The starting design is an antibody Fv with no reliably predicted position on its target, the uncharacterized protein HI_0341 from Haemophilus influenzae. Every structure and binding outcome described here comes from calculation rather than experiment.

Target sequence: MSKSYNQRQRKKLHLAEFQELGFLVNFQFAEGTAIETVDETVDRFINEVIQPNGLAYEGSGYLHWEGLVCLEKIGKCDESHRETVKKWLETNGLQQIEVSELFDIWWEYPTKVE

Starting design: VH: QITLKESGPTLVKPTQTLTLTCTFSGFSYRFDRARVSWIRQPPGKALEWLASILVMDRKMNNPSLKSRLTVTKDTSKNQVVLTMTNMDPVDTATYYCARPDSKKRYGNTFDIWGQGTLVTVSS VL: DIQMTQSPSSLSTSVGDRVTITCRASQDIEFLLAWYQQKPGKAPKLLIYAASRLESGVASRFSGSGSGTDFTFTISSLQPEDVATYFCQQNFSKLSTFGQGTKLEIK

Modelled complex:
């Protein structure tokens, strides 16, 4: 439990100041949404909230989307990132929005998705 | 510019274990090193997906080969290793590592491929 | 397994001609189909994803259409550099499968 690591070890193991925190984001388009509308909306998601906040998004779907948000560079997402992403999705009419708690993307189980 | 390169033996004997390494470099996006798939192509035949290692180290193997395949990742070396046991002449193929491109959003397509390595299985 | 059947298995035509290749899935895969070009001794190159979306940097003479089980790949005006094998890939299921390919040659 209380192991002591030097800075080199902490960097290799993604611990402490090198920890990376992210969160899961799930959402749905209304049934019958055209693929062109899905594409346009997801492009806007990336260009308007993900990239400007220094985030990266790894997700996929058709009408039901699942994915992971983390920082583009090594670092920790925070609660403001979760709130900003959730608000954008709500404002843009996405449904069934689920935004997980922050978790260590290296050492913790995801709270959703198998 | 991201690159993938396969390395390993080009000749193995029946029953031996094949170990191939995929080395990736030139990252421009955080998740580029998080996803690697192994795909093979027997001479003159269709491509066959073998295994993938995805974000959060989720692993998937082709069910028809499941017990023979192991995929591991060493992010400190930017490497993914495929191990395939009990090789047979029918496993002779060009083996590729490829990146599943999540930016396409609609399932995994493979937008970046290694050059491939021909593995011949014969006595 | 979802089986992908391509037609024709080979095709020989002239520069400037319109080329059409089809791919049929053994079950409904919605629009989750990709098209690849593979030249001899080279790795495949992604041309089309999501049935109809052109990959960045791919010439506009290439196009794709279809949904469900029947898909079409088209080269509007064949160029000499298009000599290759073309094949489809379904990515609807996690067990992704590929068509057997169509060898395209110039007369």
């Amino acid at each position: 439990m209380s192991k002591s690591y030097n800075q080199r070890q902490r960097k290799k193991l993604h611990l402490a100041e090198f920890q990376e925190l992210g969160f899961l984001v799930n959402f749905q388009f209304a049934e019958g949404t055209a693929i062109e509308t899905v594409d346009e909306t997801v492009d806007r998601f990336i260009n308007e909230v993900i990239q400007p906040n220094g985030l990266a998004y790894e997700g996929s779907g058709y009408l039901h989307w699942e994915g992971l948000v983390c920082l583009e560079k090594i670092g920790k997402c925070d609660e403001s990132h979760r709130e900003t992403v959730k608000k954008w999705l709500e404002t843009n009419g996405l449904q069934q929005i689920e935004v997980s708690e922050l978790f260590d993307i290296w050492w913790e189980y995801p709270t959703k998705v198998e | 510019q991201i690159t993938l390169k396969e390395s390993g033996p080009t000749l193995v004997k029946p029953t031996q274990t094949l170990t191939l390494t995929c080395t990736f470099s030139g990252f421009s996006y955080r998740f580029d090193r998080a996803r690697v798939s192994w795909i093979r192509q027997p001479p003159g035949k269709a491509l066959e997906w073998l295994a993938s290692i995805l974000v959060m180290d989720r692993k998937m193997n082709n069910p028809s080969l499941k017990s023979r395949l192991t995929v591991t990742k060493d992010t400190s070396k930017n490497q993914v290793v495929l191990t395939m046991t009990n090789m047979d002449p029918v496993d002779t193929a060009t083996y590729y590592c490829a990146r599943p491109d999540s930016k396409k959003r609609y399932g995994n397509t493979f937008d970046i491929w290694g050059q491939g390595t021909l593995v011949t299985v014969s006595s | 397994d979802i089986q992908m059947t391509q037609s024709p298995s080979s095709l020989s035509t002239s520069v400037g001609d319109r080329v059409t290749i089809t791919c049929r899935a053994s079950q409904d895969i919605e629009f989750l189909l990709a098209w690849y070009q593979q030249k001899p001794g080279k790795a495949p190159k992604l041309l089309i994803y999501a049935a109809s979306r052109l990959e960045s940097g791919v010439a506009s003479r290439f196009s794709g259409s279809g949904s469900g089980t029947d898909f079409t790949f088209t080269i509007s005006s064949l160029q000499p550099e298009d000599v290759a094998t073309y094949f489809c890939q379904q990515n609807f299921s996690k067990l992704s499968t590929f068509g057997q390919g169509t060898k395209l040659e110039i007369k």

The prefixes H: and L: mark the binder's heavy and light chains, and unprefixed residues belong to the target. Numbering is sequential along each chain.

## Trial 1: H:Arg30

H:p.Arg30Ser, in CDR-H1, is neither favored nor disfavored by the calculation, so the starting design stays. A long cationic side chain becomes small and neutral, but neither version is placed firmly enough to assign contacts.

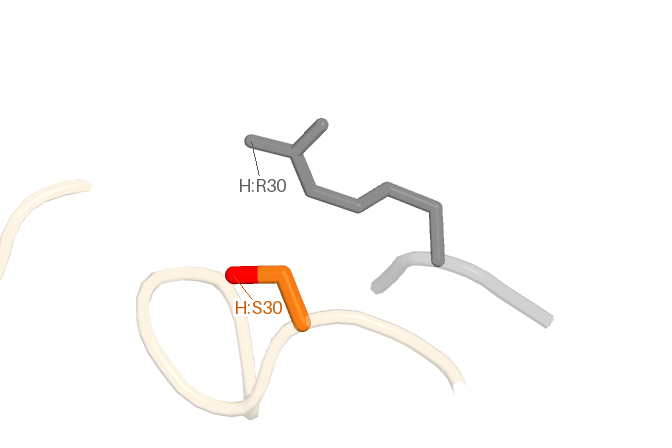
H:p.Arg30Ser, with the old binder overlaid on the new pose, the old side chain gray and the new orange; target residues, blue elsewhere, are too distant to appear. Dashes in these pictures mark polar contacts in a single prediction; some don't hold up in repeat predictions, and the text doesn't count them.

## Trial 2: CDR-H3 and CDR-L2

H:p.Tyr106Leu and H:p.Gly107Thr in CDR-H3, with L:p.Arg53Tyr in CDR-L2, are disfavored and dropped. The heavy loop loses a ring and a flexible glycine, and the light loop a charge. With the pose still uncertain, no contact explains the decline.

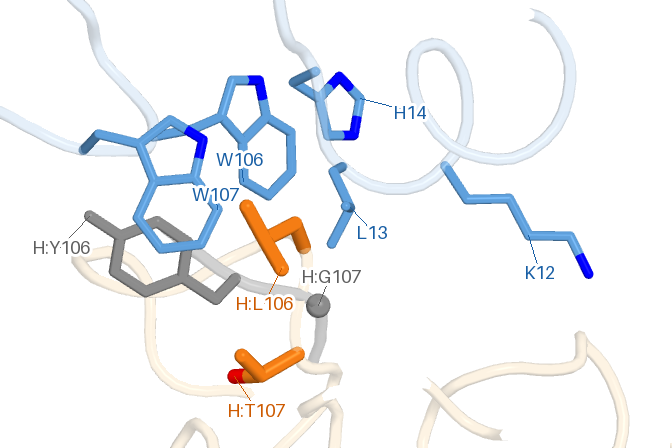
H:p.Tyr106Leu and H:p.Gly107Thr near Lys12, Leu13, His14, Trp106 and Trp107, with the old binder overlaid on the new pose.

## Trial 3: H:Tyr106

H:p.Tyr106His leaves the calculated standing about the same and is not kept. The smaller, more polar ring in CDR-H3 does not settle the binder's placement.

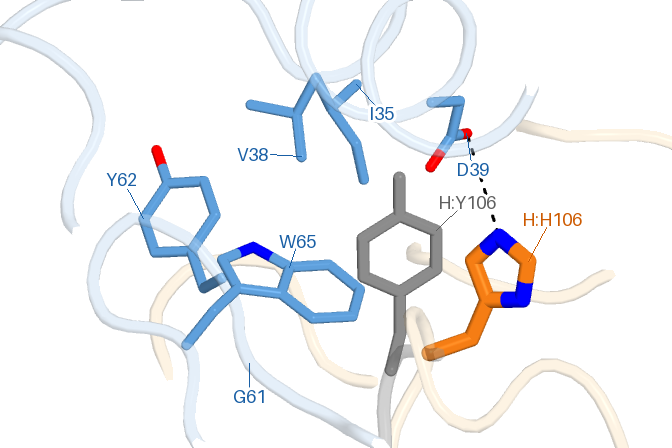
H:p.Tyr106His among Ile35, Val38, Asp39, Gly61, Tyr62 and Trp65.

## Trial 4: H:Met60

H:p.Met60Tyr, in CDR-H2, is slightly favored by the calculation and gives the best design so far. Contacts can now be assigned, but the tyrosine only grazes Glu114, which hardly explains the gain.

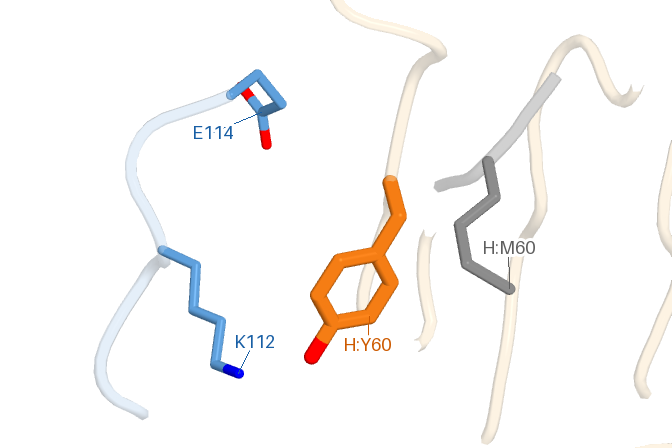
H:p.Met60Tyr near Lys112 and Glu114.

## Trial 5: H:Phe31

H:p.Phe31Leu, in CDR-H1, is disfavored, and phenylalanine stays. The ring has no persistent target contact here, yet with leucine the pose becomes uncertain again. An indirect role in supporting the loop is possible.

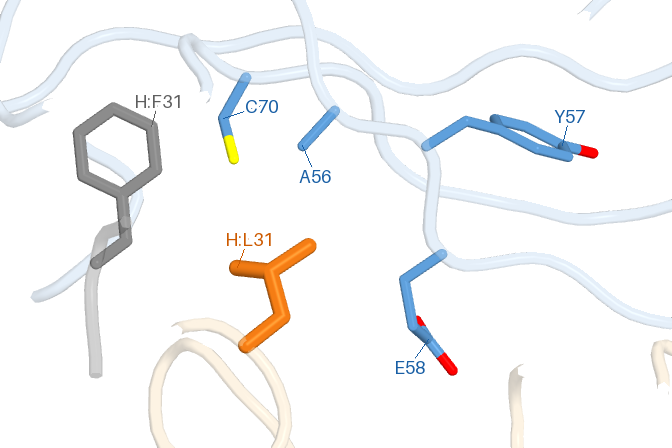
H:p.Phe31Leu near Ala56, Tyr57, Glu58 and Cys70, with the old binder overlaid on the new pose.

## Trial 6: CDR-H1, CDR-H2 and CDR-L1

Together, H:p.Arg33Lys, H:p.Met56Pro and L:p.Phe31Ile are strongly favored by the calculation, and all are carried forward.

In CDR-H1, H:Lys33 forms a salt bridge with Glu20, where arginine had no lasting partner. In CDR-H2, H:Pro56 keeps methionine's packing against the target loop residues Ile105 and Trp106 and adds Tyr109. In CDR-L1, L:Ile31 rests against helical Ile35 and loop residue Tyr62, whereas phenylalanine made no consistent contact. The pose shifts, and H:Arg105 gains a salt bridge with Asp39. Compact nonpolar side chains may let the surfaces fit more closely, but no single mutation can be credited.

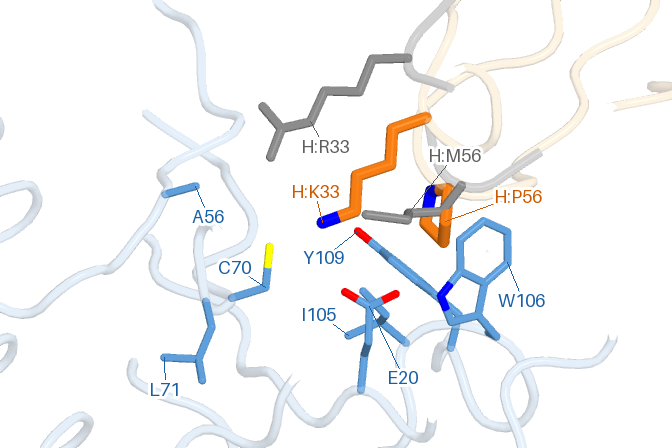
H:p.Met56Pro and H:p.Arg33Lys, with Glu20, Ile105, Trp106 and Tyr109 among the surrounding residues.

## Trial 7: H:Tyr29

H:p.Tyr29Arg, in CDR-H1, is probably disfavored and is set aside. Neither side chain engages the target consistently. Elsewhere, H:Arg30 gains a hydrogen bond to the Glu72 backbone and H:Phe31 meets Ile105, so the contacts leave the likely decline unexplained.

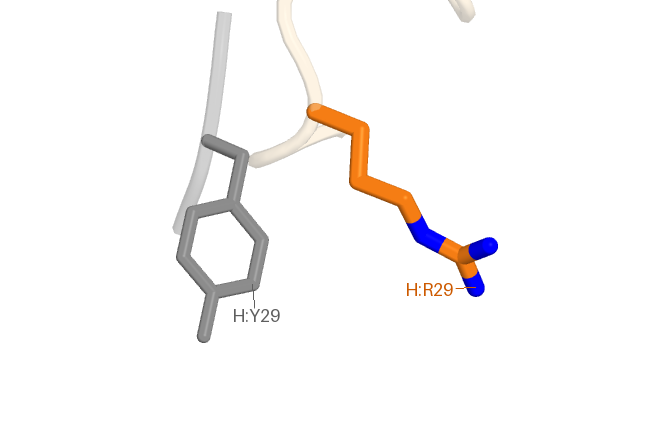
H:p.Tyr29Arg, with no target residue near enough to show.

## Trial 8: CDR-H2, CDR-H3 and CDR-L1

The combination of H:p.Pro56Tyr, H:p.Tyr106Asn and L:p.Ile31Trp is probably disfavored by the calculation and is not retained.

H:Tyr56 loses proline's contact with Tyr109 but reaches Leu68 and Cys70 and hydrogen-bonds to Glu20. H:Tyr106 had covered Ile35, Val38, Asp39 and Tyr62 and hydrogen-bonded to Asp39, whereas asparagine merely skims this region. L:Trp31 trades Tyr62 for Leu63. The pose shifts, and H:Arg105 loses its Asp39 salt bridge and its backbone bond with Gly61. A looser hold on the helix may outweigh the added contacts, although the mutations cannot be separated.

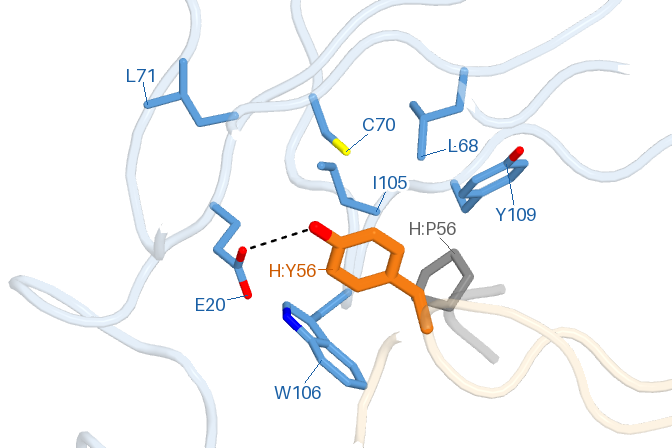
H:p.Pro56Tyr near Glu20, Leu68, Cys70, Ile105, Trp106 and Tyr109.

## Trial 9: CDR-H3 and CDR-L1

With H:p.Arg105His, H:p.Tyr106His and L:p.Ile31Val, the design is strongly disfavored, and the best design so far stands.

H:Arg105 had formed salt bridges with Asp39 and Asp43 on the helix. Histidine, shorter and mostly neutral, hydrogen-bonds to Asp39 but loses those bridges and the packing on Val42. H:His106 retains Ile35 and the Asp39 hydrogen bond and reaches Trp65, but gives up Val38 and Tyr62. L:Val31 no longer reaches Ile35. Lost charge pairing and thinner coverage of the helix plausibly share the cost.

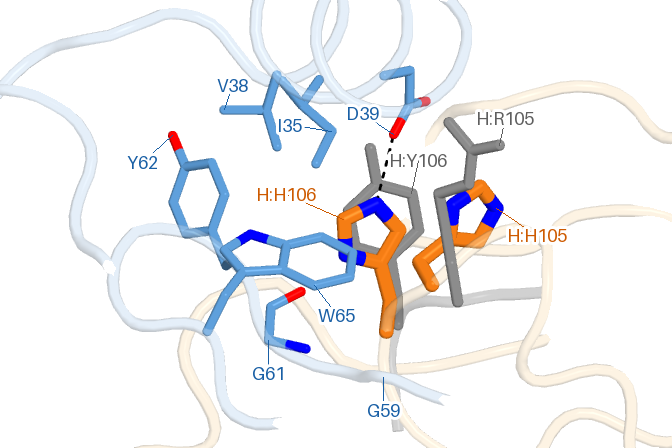
H:p.Arg105His and H:p.Tyr106His beside Ile35, Val38, Asp39, Gly61, Tyr62 and Trp65.

## Trial 10: CDR-H2 and CDR-L1

H:p.Val55Tyr, H:p.Arg58Tyr and L:p.Leu32Glu are probably disfavored as a group, and none is kept.

H:Tyr55 exchanges valine's contact with Glu58 for packing on Trp106 and a hydrogen bond to Glu20. H:Tyr58 stays against Tyr109 and bonds to the Val113 backbone. L:Glu32 lies against Tyr62, which leucine only brushed, while H:Tyr29 and H:Arg30 gain hydrogen bonds with Glu72. These gains do not explain the outcome, though removing water from the new polar groups could be costly.

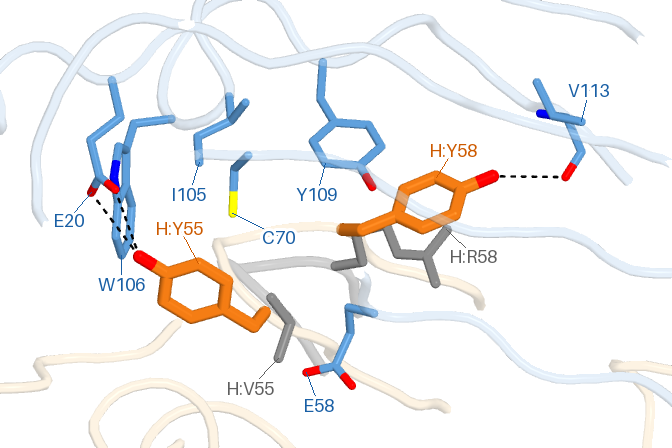
H:p.Val55Tyr and H:p.Arg58Tyr near Glu20, Glu58, Trp106, Tyr109 and Val113.

## Trial 11: H:Val55

H:p.Val55Phe, in CDR-H2, is favored by the calculation and joins the best design so far.

Valine had rested on the acidic strand residue Glu58. Phenylalanine instead reaches Leu68, Ile105 and Trp106, a hydrophobic patch that probably suits a large ring without a hydroxyl. H:Tyr29 and H:Arg30 also gain hydrogen bonds with Glu72, but these appear in trial 10 too, making the nonpolar packing the likelier explanation.

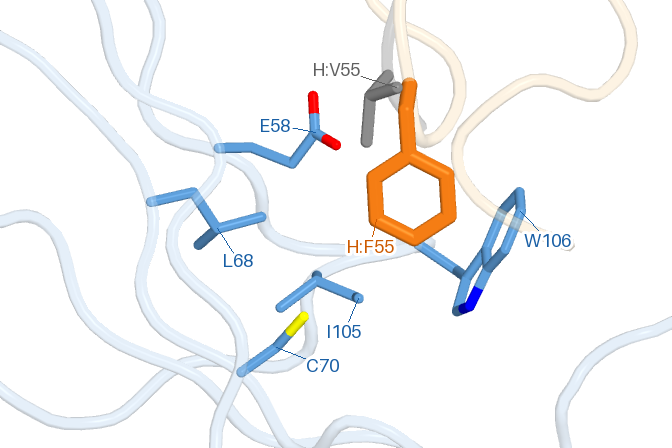
H:p.Val55Phe among Glu58, Leu68, Cys70, Ile105 and Trp106.

## Trial 12: CDR-H2 and CDR-H3

Combining H:p.Phe55Met, H:p.Ser102Tyr and H:p.Arg105Trp gives a design strongly disfavored by the calculation, and it is discarded.

H:Met55 keeps only Trp106 from the hydrophobic patch. H:Tyr102 leans on Ser60, where serine had grazed Glu58. H:Trp105 spreads across Val42, Ile46, Tyr57, Gly59 and Trp65 and keeps the Gly61 backbone bond, but cannot form salt bridges with Asp39 and Asp43. The CDR-H1 hydrogen bonds to Glu72 also disappear. Added bulk apparently fails to offset these combined losses.

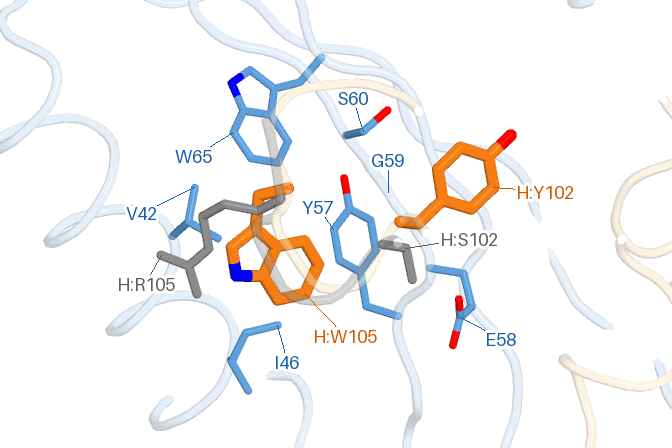
H:p.Arg105Trp and H:p.Ser102Tyr near Val42, Ile46, Tyr57, Ser60 and Trp65.

## Trial 13: L:Glu30

L:p.Glu30Arg, in CDR-L1, is strongly disfavored, so glutamate remains.

Glutamate lies against Tyr62 and Leu63 and hydrogen-bonds to His64 and the Leu63 backbone. Arginine retains only Tyr62. Changes also reach the heavy chain, where H:Tyr29 loses Glu72 and H:Asp32 approaches the like-charged Glu20. Reversing the charge may therefore disturb the wider interface as well as removing a hydrogen-bond acceptor.

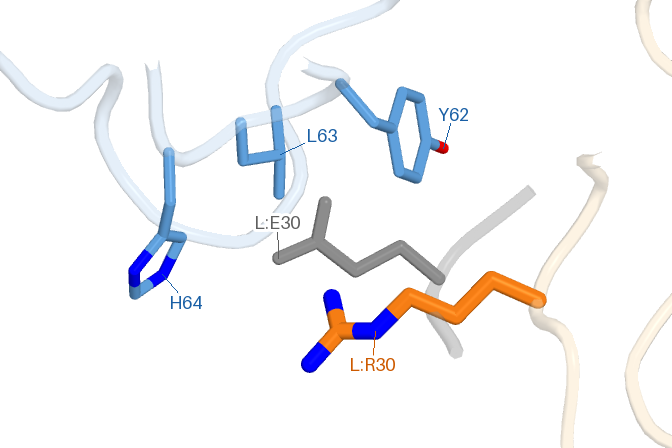
L:p.Glu30Arg beside Tyr62, Leu63 and His64.

## Trial 14: H:Phe31

H:p.Phe31Val is slightly disfavored by the calculation and is not adopted. In the current pose, this CDR-H1 ring spans Ala56, Glu58 and Cys70 on the strands, along with Glu72. Valine reaches only Glu58, and H:Pro56 loses Tyr109. New salt bridges from H:Arg58 to Glu58 and from L:Lys94 to Glu66 may partly compensate for the reduced packing.

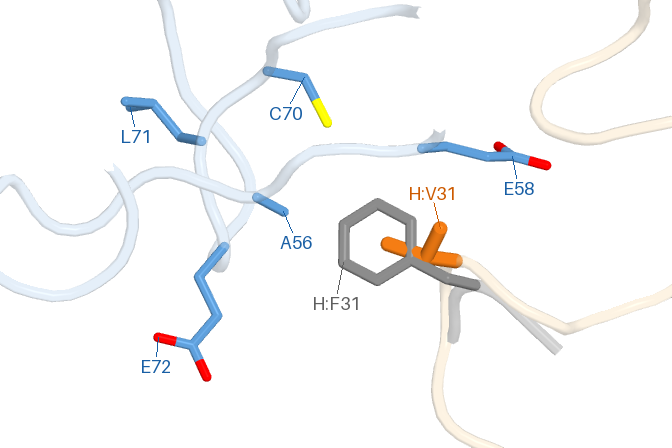
H:p.Phe31Val near Ala56, Glu58, Cys70, Leu71 and Glu72.

## Trial 15: L:Leu32

L:p.Leu32Thr, in CDR-L1, is roughly neutral in the calculation, and leucine is retained. The smaller threonine loses leucine's packing on Gly61 and Tyr62, and L:Glu30 releases Leu63 and His64. Salt bridges from H:Asp74 to Lys12 and from L:Lys94 to Glu66 may balance this. The result suggests that losing the L:Glu30 contacts does not alone explain trial 13.

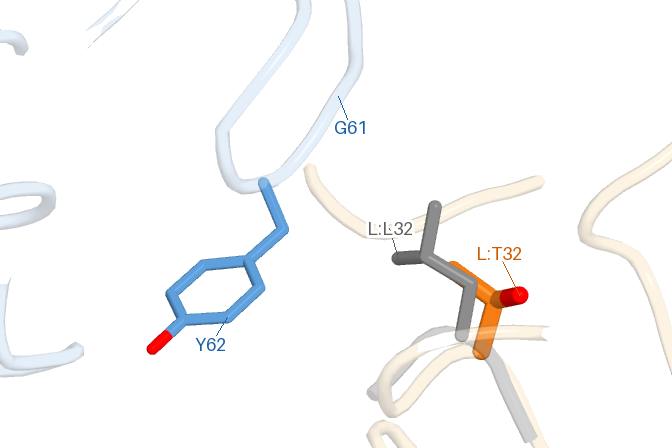
L:p.Leu32Thr beside Gly61 and Tyr62.

## The resulting design

The best design overall comes from trial 11 and carries H:p.Arg33Lys, H:p.Val55Phe, H:p.Met56Pro, H:p.Met60Tyr and L:p.Phe31Ile. It is strongly favored over the start, with a confidently predicted interface.

Final design: VH: QITLKESGPTLVKPTQTLTLTCTFSGFSYRFDKARVSWIRQPPGKALEWLASILFPDRKYNNPSLKSRLTVTKDTSKNQVVLTMTNMDPVDTATYYCARPDSKKRYGNTFDIWGQGTLVTVSS VL: DIQMTQSPSSLSTSVGDRVTITCRASQDIEILLAWYQQKPGKAPKLLIYAASRLESGVASRFSGSGSGTDFTFTISSLQPEDVATYFCQQNFSKLSTFGQGTKLEIK

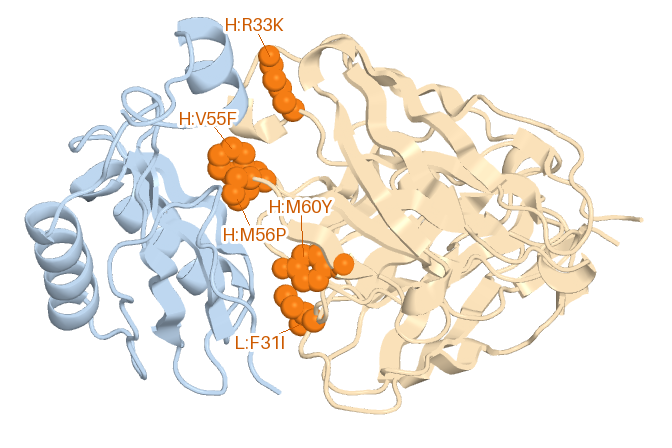
The final complex, with the target pale blue, the binder pale orange and side chains that differ from the start as orange spheres.

At the target's helix, the predictions favor positive charge alongside nonpolar packing. H:Arg105 pairs with Asp39 and Asp43, L:Arg53 also pairs with Asp39, and aromatic H:Tyr106 and aliphatic L:Ile31 cover Ile35 and nearby Tyr62. Beside Leu63 and His64, acidic L:Glu30 is much preferred to arginine.

On the patch formed by Leu68, Ile105, Trp106 and Tyr109, the predictions favor a nonpolar aromatic H:Phe55 next to compact H:Pro56. H:Phe31 supplies a ring over the strands, H:Arg35 pairs with Glu58, and H:Tyr29 bonds to Glu72. In this final model, Glu20 pairs with H:Arg30 rather than H:Lys33.

The predictions argue against reversing the charge of L:Glu30 or replacing the ring of H:Phe31. Replacing H:Arg105 also looks costly, although it is tested only alongside other mutations. Extra contacts alone do not ensure better predicted binding, particularly when they come at the expense of the salt bridges to the helix.